# Shaping a minibinder against HypA

The starting design is a 74-residue minibinder that lays one strand along a strand of its target, the hydrogenase maturation factor HypA from Thermomicrobium roseum. Every structure and binding effect here is a computed estimate, not a measurement.

Target: MHELSVALSLIDALTESLGTHPDVRIEVIHLKIGPLSGVIEPALRSAFEIAAVGTIAEGAILAIQVPPIVLRCEECGQETNLSGADVMDNRDGLGSWISWLPPACPACGAAALTVVGGRELELVAAEVRRG

Starting design: QKRKVSIYIDFYDPKDKRDKEIRAFRLENGNWKVDVDGDEFIELSLDGLFKYVDELAEEYGVQKDLADYYIEFQ

Computed backbone of the complex, before any changes:
């Protein structure tokens, strides 16, 4: 399961950074997860709850920031941010997030848009207690 | 291989009525460059950093579990 692998990688990174001190307790883990990351948030939360048992991360809350999709026009250089509210409904039967993206630059009309943001999967910070 | 990590520790000193902040930055060798008194830094292991924070908390008369650790990853 992709989300379980992500959860295990998070725990490995935290353990590598903070060791396995017996009195360390991670309370909050701050993540940046883009809409195009391929990570399903409820699945990640479920996988993390299981994976964290017996680790310094057991019981930690995932605080997830969702950055916008950012498109850059390679012809004119303009960047366009798309939020979840700006993305077309994919209920037209295609079932792909890529069908939600505009085909052309809104400023110059060129079919030259590339994704430059929205794929983030980042461990940003952790709030930790001892005792 | 080790990612860049910063630790910011805050706790309230009841004698001084001001929050205390300790800043530590992980070095390539795995130890931590700990900010002591502004422009001076010491190098500690992670265990040494935790001990340093515990000693300061004891000196300030606060329990160590009242220290807020904010760990920033880069």
């Amino acid at each position: 399961m992709h989300e379980l692998s992500v959860a295990l990688s998070l725990i490995d990174a935290l353990t590598e950074s903070l060791g396995t001190h017996p009195d360390v307790r991670i309370e909050v883990i701050h993540l940046k997860i883009g809409p195009l990351s391929g990570v399903i948030e409820p699945a990640l939360r479920s996988a993390f709850e299981i994976a964290a048992v017996g680790t310094i991360a057991e019981g930690a809350i995932l605080a997830i920031q969702v950055p916008p999709i950012v498109l850059r026009c390679e012809e004119c250089g303009q960047e366009t941010n798309l939020s979840g509210a700006d993305v077309m409904d994919n209920r037209d039967g295609l079932g792909s997030w890529i069908s939600w993206l505009p085909p052309a630059c809104p400023a110059c009309g060129a079919a030259a848009l590339t994704v430059v943001g929205g794929r983030e999967l980042e461990l940003v910070a952790a709030e930790v207690r001892r005792g | 291989q080790k990612r860049k990590v910063s630790i910011y520790i805050d706790f309230y000193d009841p004698k001084d009525k001001r929050d205390k902040e300790i800043r530590a930055f992980r070095l390539e060798n795995g130890n931590w460059k700990v900010d002591v008194d502004g422009d001076e830094f010491i190098e500690l292991s992670l265990d040494g950093l935790f001990k340093y924070v515990d000693e300061l908390a004891e000196e300030y008369g606060v329990q160590k579990d009242l220290a807020d650790y904010y760990i920033e990853f880069q």

Binder Y69, I71 and F73, on strand 5, form backbone hydrogen bonds with target V128, A126 and V124. The side chains of I71 and F73 also reach target L18 and L14, on a neighbouring helix. From the binder's own helix, L46 meets target L18, and F50 lies against target H21, V24 and R130. Salt bridges join binder R26, D54 and D68 to target E16, R130 and R129, respectively.

Each variant is built on and compared with the best design so far, called the template.

## The binder helix and its neighbours

The binder bearing F50M+D54E is predicted to stick far less well than the template. No reliable placement on the target emerges. Methionine gives up the flat ring beside target V24 and R130, while glutamate lengthens the salt-bridge partner of R130, so either could be responsible.

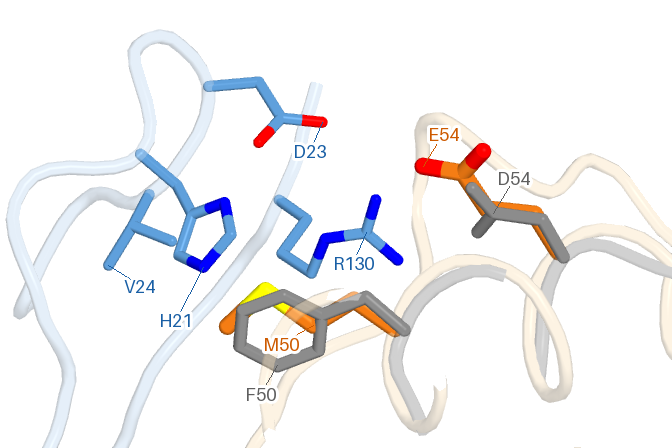
F50M+D54E laid onto the template's pose near target H21, D23, V24 and R130, with old side chains gray, new ones orange and target residues blue. These views use one predicted model apiece and draw its polar contacts as dashes; the text goes by what most predictions agree on, which may be fewer bonds.

Grafting D35S+F50Y onto the template improves its predicted grip. Tyrosine keeps the contacts with target V24 and R130 and gains a hydrogen bond to the backbone of target L18. Position 35, on strand 3, has no lasting target contact, so the new hydroxyl at 50 is the likelier cause, though it is not tested alone. This variant becomes the template.

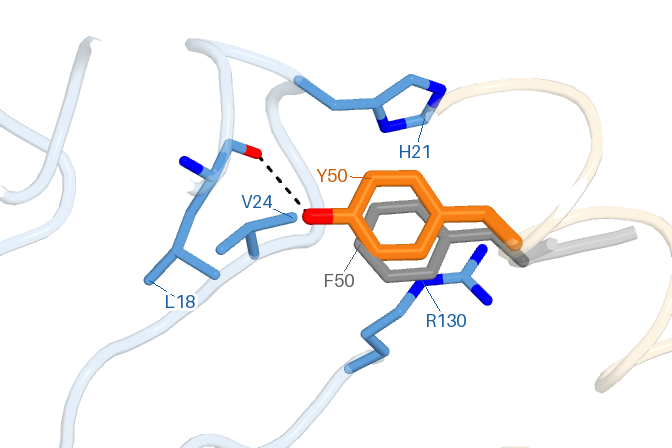
F50Y beside target L18, H21, V24 and R130.

After L46A+F73I, computed binding is greatly reduced. The model cannot settle on a complex. Both mutations shrink hydrophobic side chains, plausibly uncovering target L18 and the patch formed by L14, L123, V124 and A125.

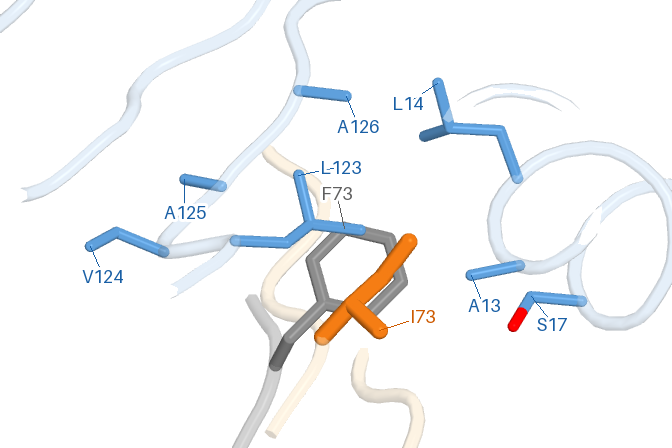
F73I laid onto the template's pose, near target L14, L123, V124 and A125.

Under D54R+K64Q, predicted binding is much worse. No dependable pose is found. Loop residue K64 only grazes target R130, but D54 forms a salt bridge with it, and arginine at 54 would probably turn that attraction into repulsion.

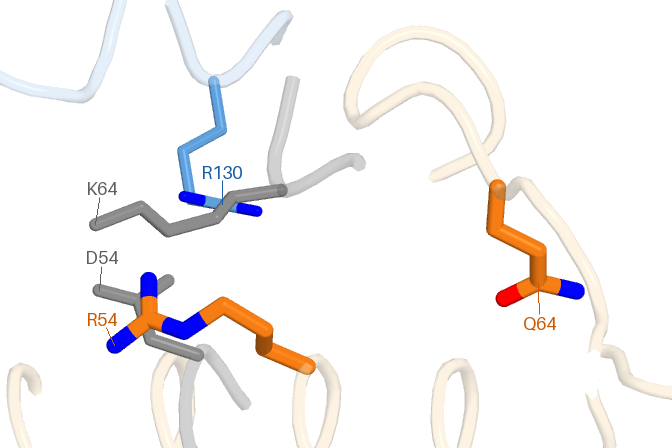
D54R+K64Q with target R130.

Modelled engagement by the L46H+A67E variant wanes. Histidine still meets target L18, though it is a more polar partner for leucine. In the loop before strand 5, E67 gains a salt bridge to target R129 and a backbone bond to R130. These gains apparently fail to offset other shifts: binder Y50 and Y69 lose contact with target V24 and V128, and binder D68 approaches the like-charged target E27.

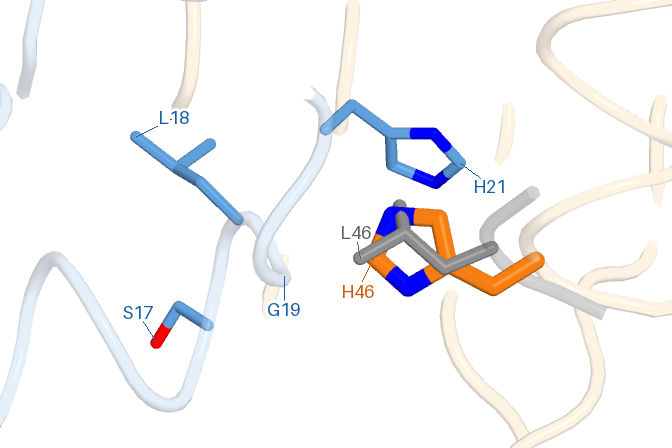
L46H near target S17, L18, G19 and H21.

## The paired strand and the side chains around it

Introduced into the template, L46W+I71Y is a large predicted setback. The binder finds no convincing position. Both original residues touch target L18, and two bulky rings may overcrowd that spot.

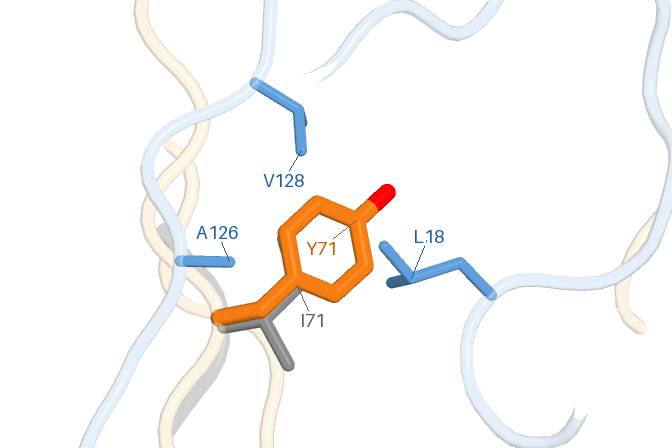
I71Y with target L18, A126 and V128.

The binder bearing I7E+Y69K is expected to hold the target far more weakly. Its placement is uncertain. Glutamate on strand 1 puts a charge near hydrophobic target L18, while lysine replaces the ring against target V128 and R130 with a charge that could repel the arginine.

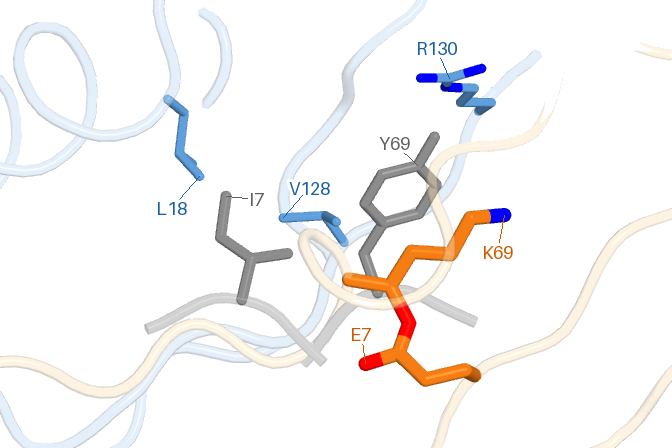
I7E+Y69K near target L18, V128 and R130.

Adding Y50R+E72Q sharply loosens the predicted grip. No trustworthy complex results. E72, on strand 5, only skims target V124 and A125, so suspicion falls on position 50, where a positive charge replaces the ring beside target R130.

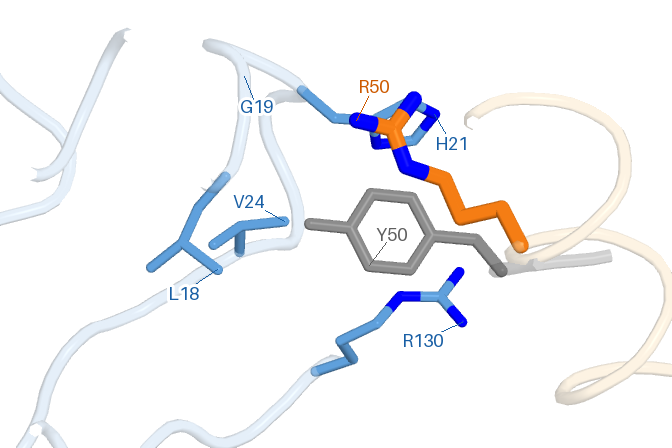
Y50R laid onto the template's pose, near target L18, H21, V24 and R130.

Following Y70F+I71W, computed binding drops steeply. F70 keeps the tyrosine's contacts with target A125 and E127. W71 keeps its backbone bond and spreads across target S17, L18, A126 and V128, while binder V5 loses touch with S17. The tryptophan may be too bulky, in which case touching more residues does not mean fitting better.

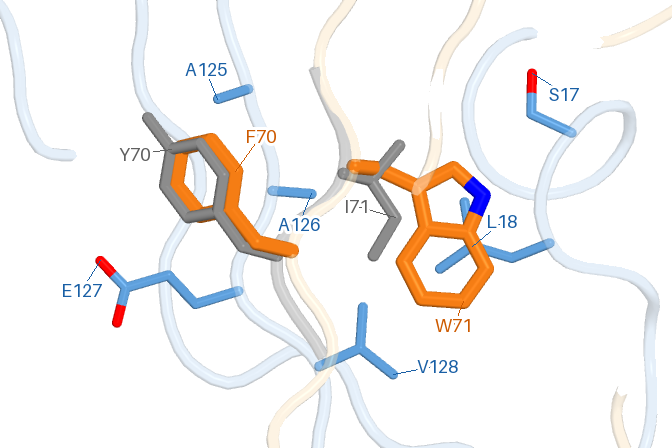
Y70F+I71W with target S17, L18 and A125 through V128.

With Y69E+F73N, predicted binding is far worse. The model gives no reliable arrangement. Polar side chains replace the rings at both ends of the paired strand, presumably sacrificing cover over target V128 and the L14 patch.

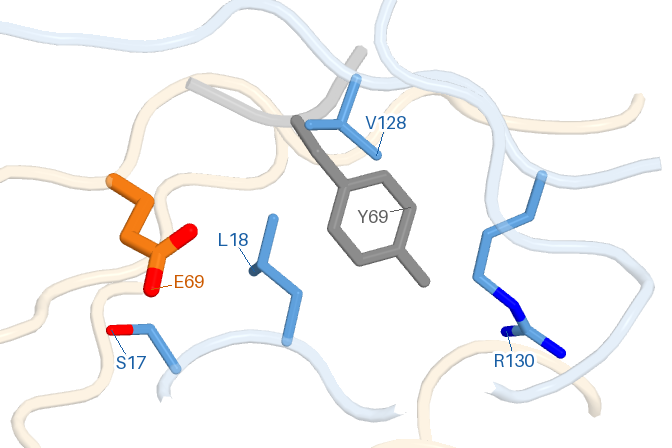
Y69E laid onto the template's pose, near target L18, V128 and R130.

Modelled engagement by the D65S+I71V variant strengthens. S65, in the loop, retains the backbone hydrogen bond to target R129. V71 preserves strand pairing and contact with target L18, and its side chain meets A126 rather than V128. A compact, beta-branched residue may seat the strand more comfortably, although the serine could also contribute. Both mutations enter the template.

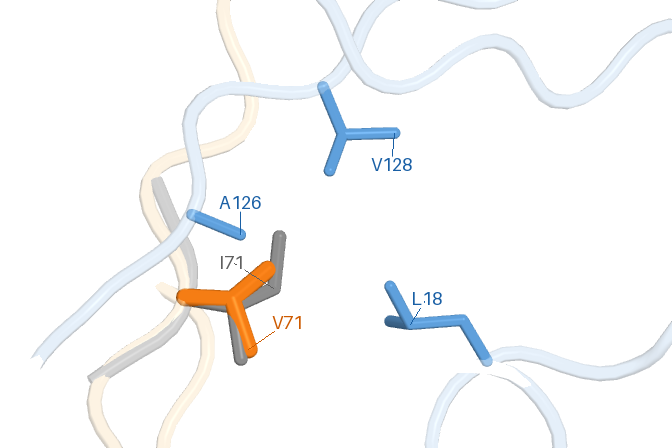
I71V with target L18, A126 and V128.

## The helix, loop and strand around the target's C-terminus

L46F+A67S is a major setback for predicted binding. F46 still touches target L18, and S67 gains a backbone bond to target R130. However, binder K64 loses a salt bridge to target D23, S65 loses its bond to target R129, and D68 nears target E27. The loop appears to rearrange unfavourably, through either mutation.

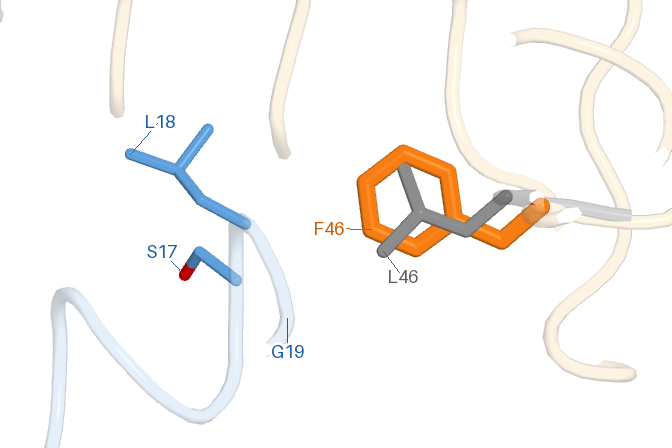
L46F near target S17, L18 and G19.

The binder bearing V5T+Y50F is predicted to stick about as well as the template, which is retained. On strand 1, T5 turns a packing contact with target S17 into a hydrogen bond. F50 loses the bond to the target L18 backbone but keeps its ring contacts. Either the changes offset each other or the hydroxyl at 50 matters little here.

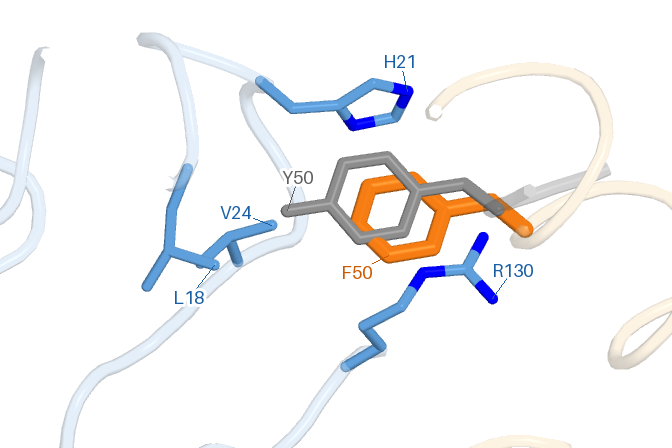
Y50F beside target L18, H21, V24 and R130.

Grafting on D68E+Y69L weakens the predicted grip. E68 keeps the salt bridge to target R129, but the longer side chain comes near target E27, where repulsion is possible. L69 still pairs with target V128 and touches V128 and R130, though perhaps less snugly than a flat ring.

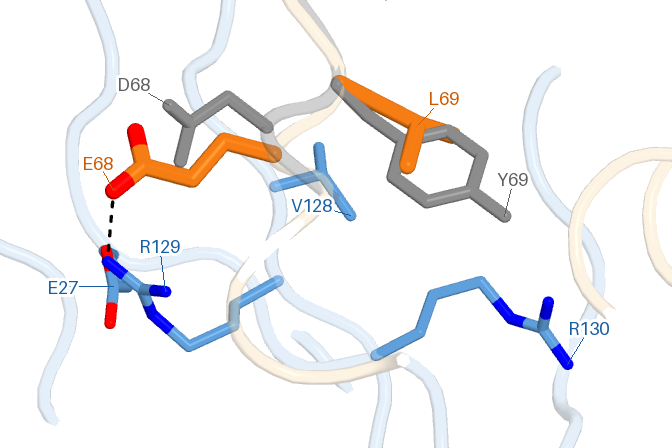
D68E+Y69L with target E27, V128, R129 and R130.

After Y50Q+Y70F, computed binding falls a long way. No credible pose remains. Position 70 loses only a hydroxyl, whereas 50 loses its ring against target H21, V24 and R130. The latter seems the greater disturbance, but Y70F also appears in an earlier poor variant and cannot be excused.

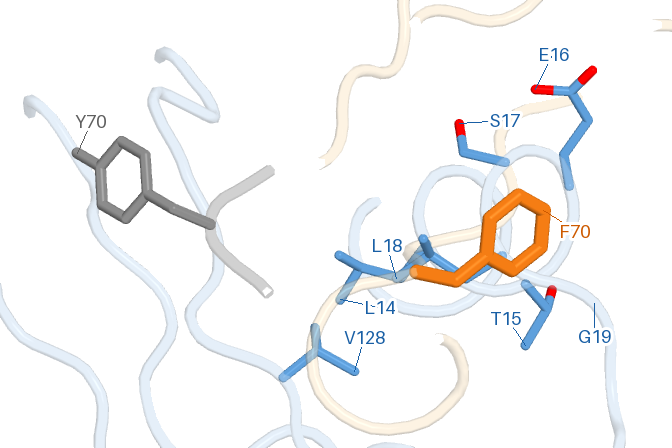
Y70F laid onto the template's pose, with target L14 through G19 and V128.

Under D39G+A67M, predicted binding is better. Loop position 39 has no persistent target contact, and M67, like the alanine before it, only brushes target V128 and R129. The contacts do not explain the gain. Both mutations are carried forward.

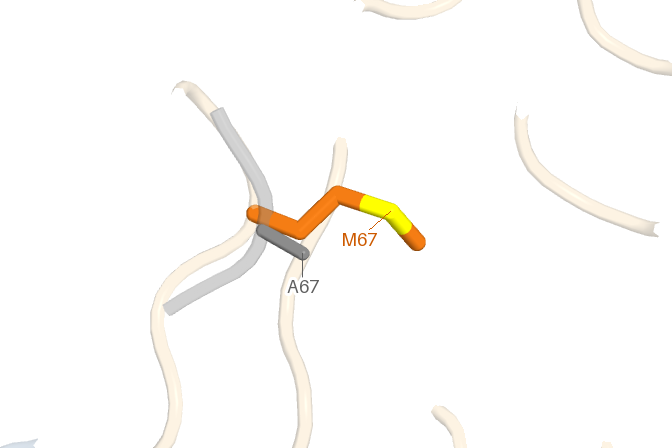
A67M, with no target residue close enough to be drawn.

Modelled engagement by the M67F+Y69K variant declines markedly. F67 makes no steady contact with the target. K69 keeps its backbone pairing and packing with target V128, but loses the tyrosine's packing and hydrogen bond with R130. This suggests that strand pairing alone is not enough at position 69.

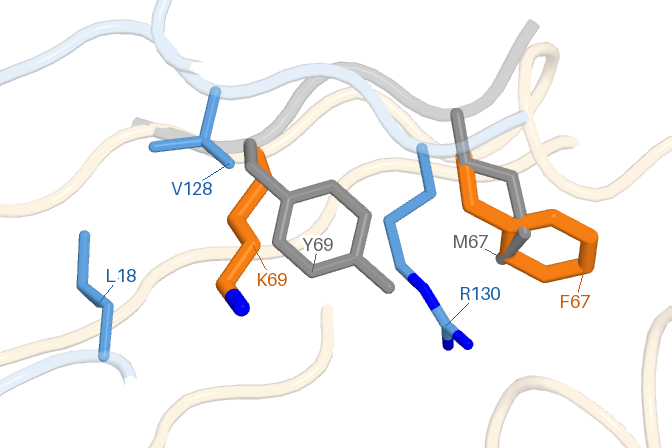
M67F+Y69K with target L18, V128 and R130.

Introducing Y50M+V53Y is expected to harm binding severely. M50 stays against target R130 but loses contact with V24 and the bond to the L18 backbone. Y53, on the same helix, only grazes R130, as valine does. Binder D68 also loses its salt bridge to target R129, and Y69 its hydrogen bond to R130. A ring at 53 apparently cannot stand in for one at 50.

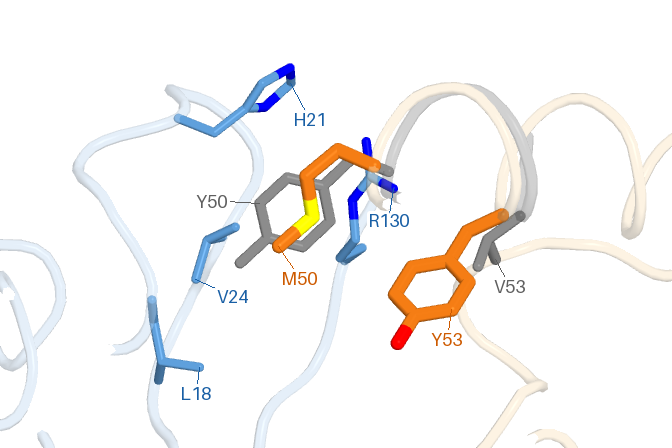
Y50M+V53Y near target L18, H21, V24 and R130.

## What the HypA surface asks of a binder

The best design carries D35S+D39G+F50Y+D65S+A67M+I71V. It is predicted to bind far better than the starting design, with a confidently modelled interface.

Final design: QKRKVSIYIDFYDPKDKRDKEIRAFRLENGNWKVSVDGGEFIELSLDGLYKYVDELAEEYGVQKSLMDYYVEFQ

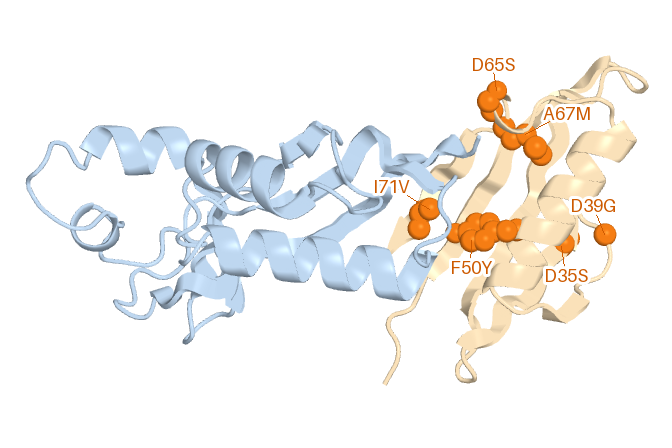
The final complex, with the target pale blue, the binder pale orange and side chains that differ from the start as orange spheres.

Because the mutations come in pairs, individual preferences remain inferences. The predictions favor a binder strand paired with target V124, A126 and V128, carrying phenylalanine at 73 against the target L14 patch, compact valine at 71 beside target L18, and tyrosine at 69 against target V128 and R130. Between them, binder Y70 lies over target A125 and E127. On the binder helix, the predictions favor leucine at 46 and an aromatic ring at 50, where tyrosine can also bond to the target backbone.

Around this core, the favored design pairs binder D54 and D68 with target R130 and R129, binder K2 and R26 with target E16, and binder K64 with target D23. The predictions argue against large rings at binder positions 46 and 71, shrinking the side chains at 46 and 73, and removing the rings at 50 and 69. They also discourage new positive charges beside target R130 and changes that bring an acidic side chain near target E27.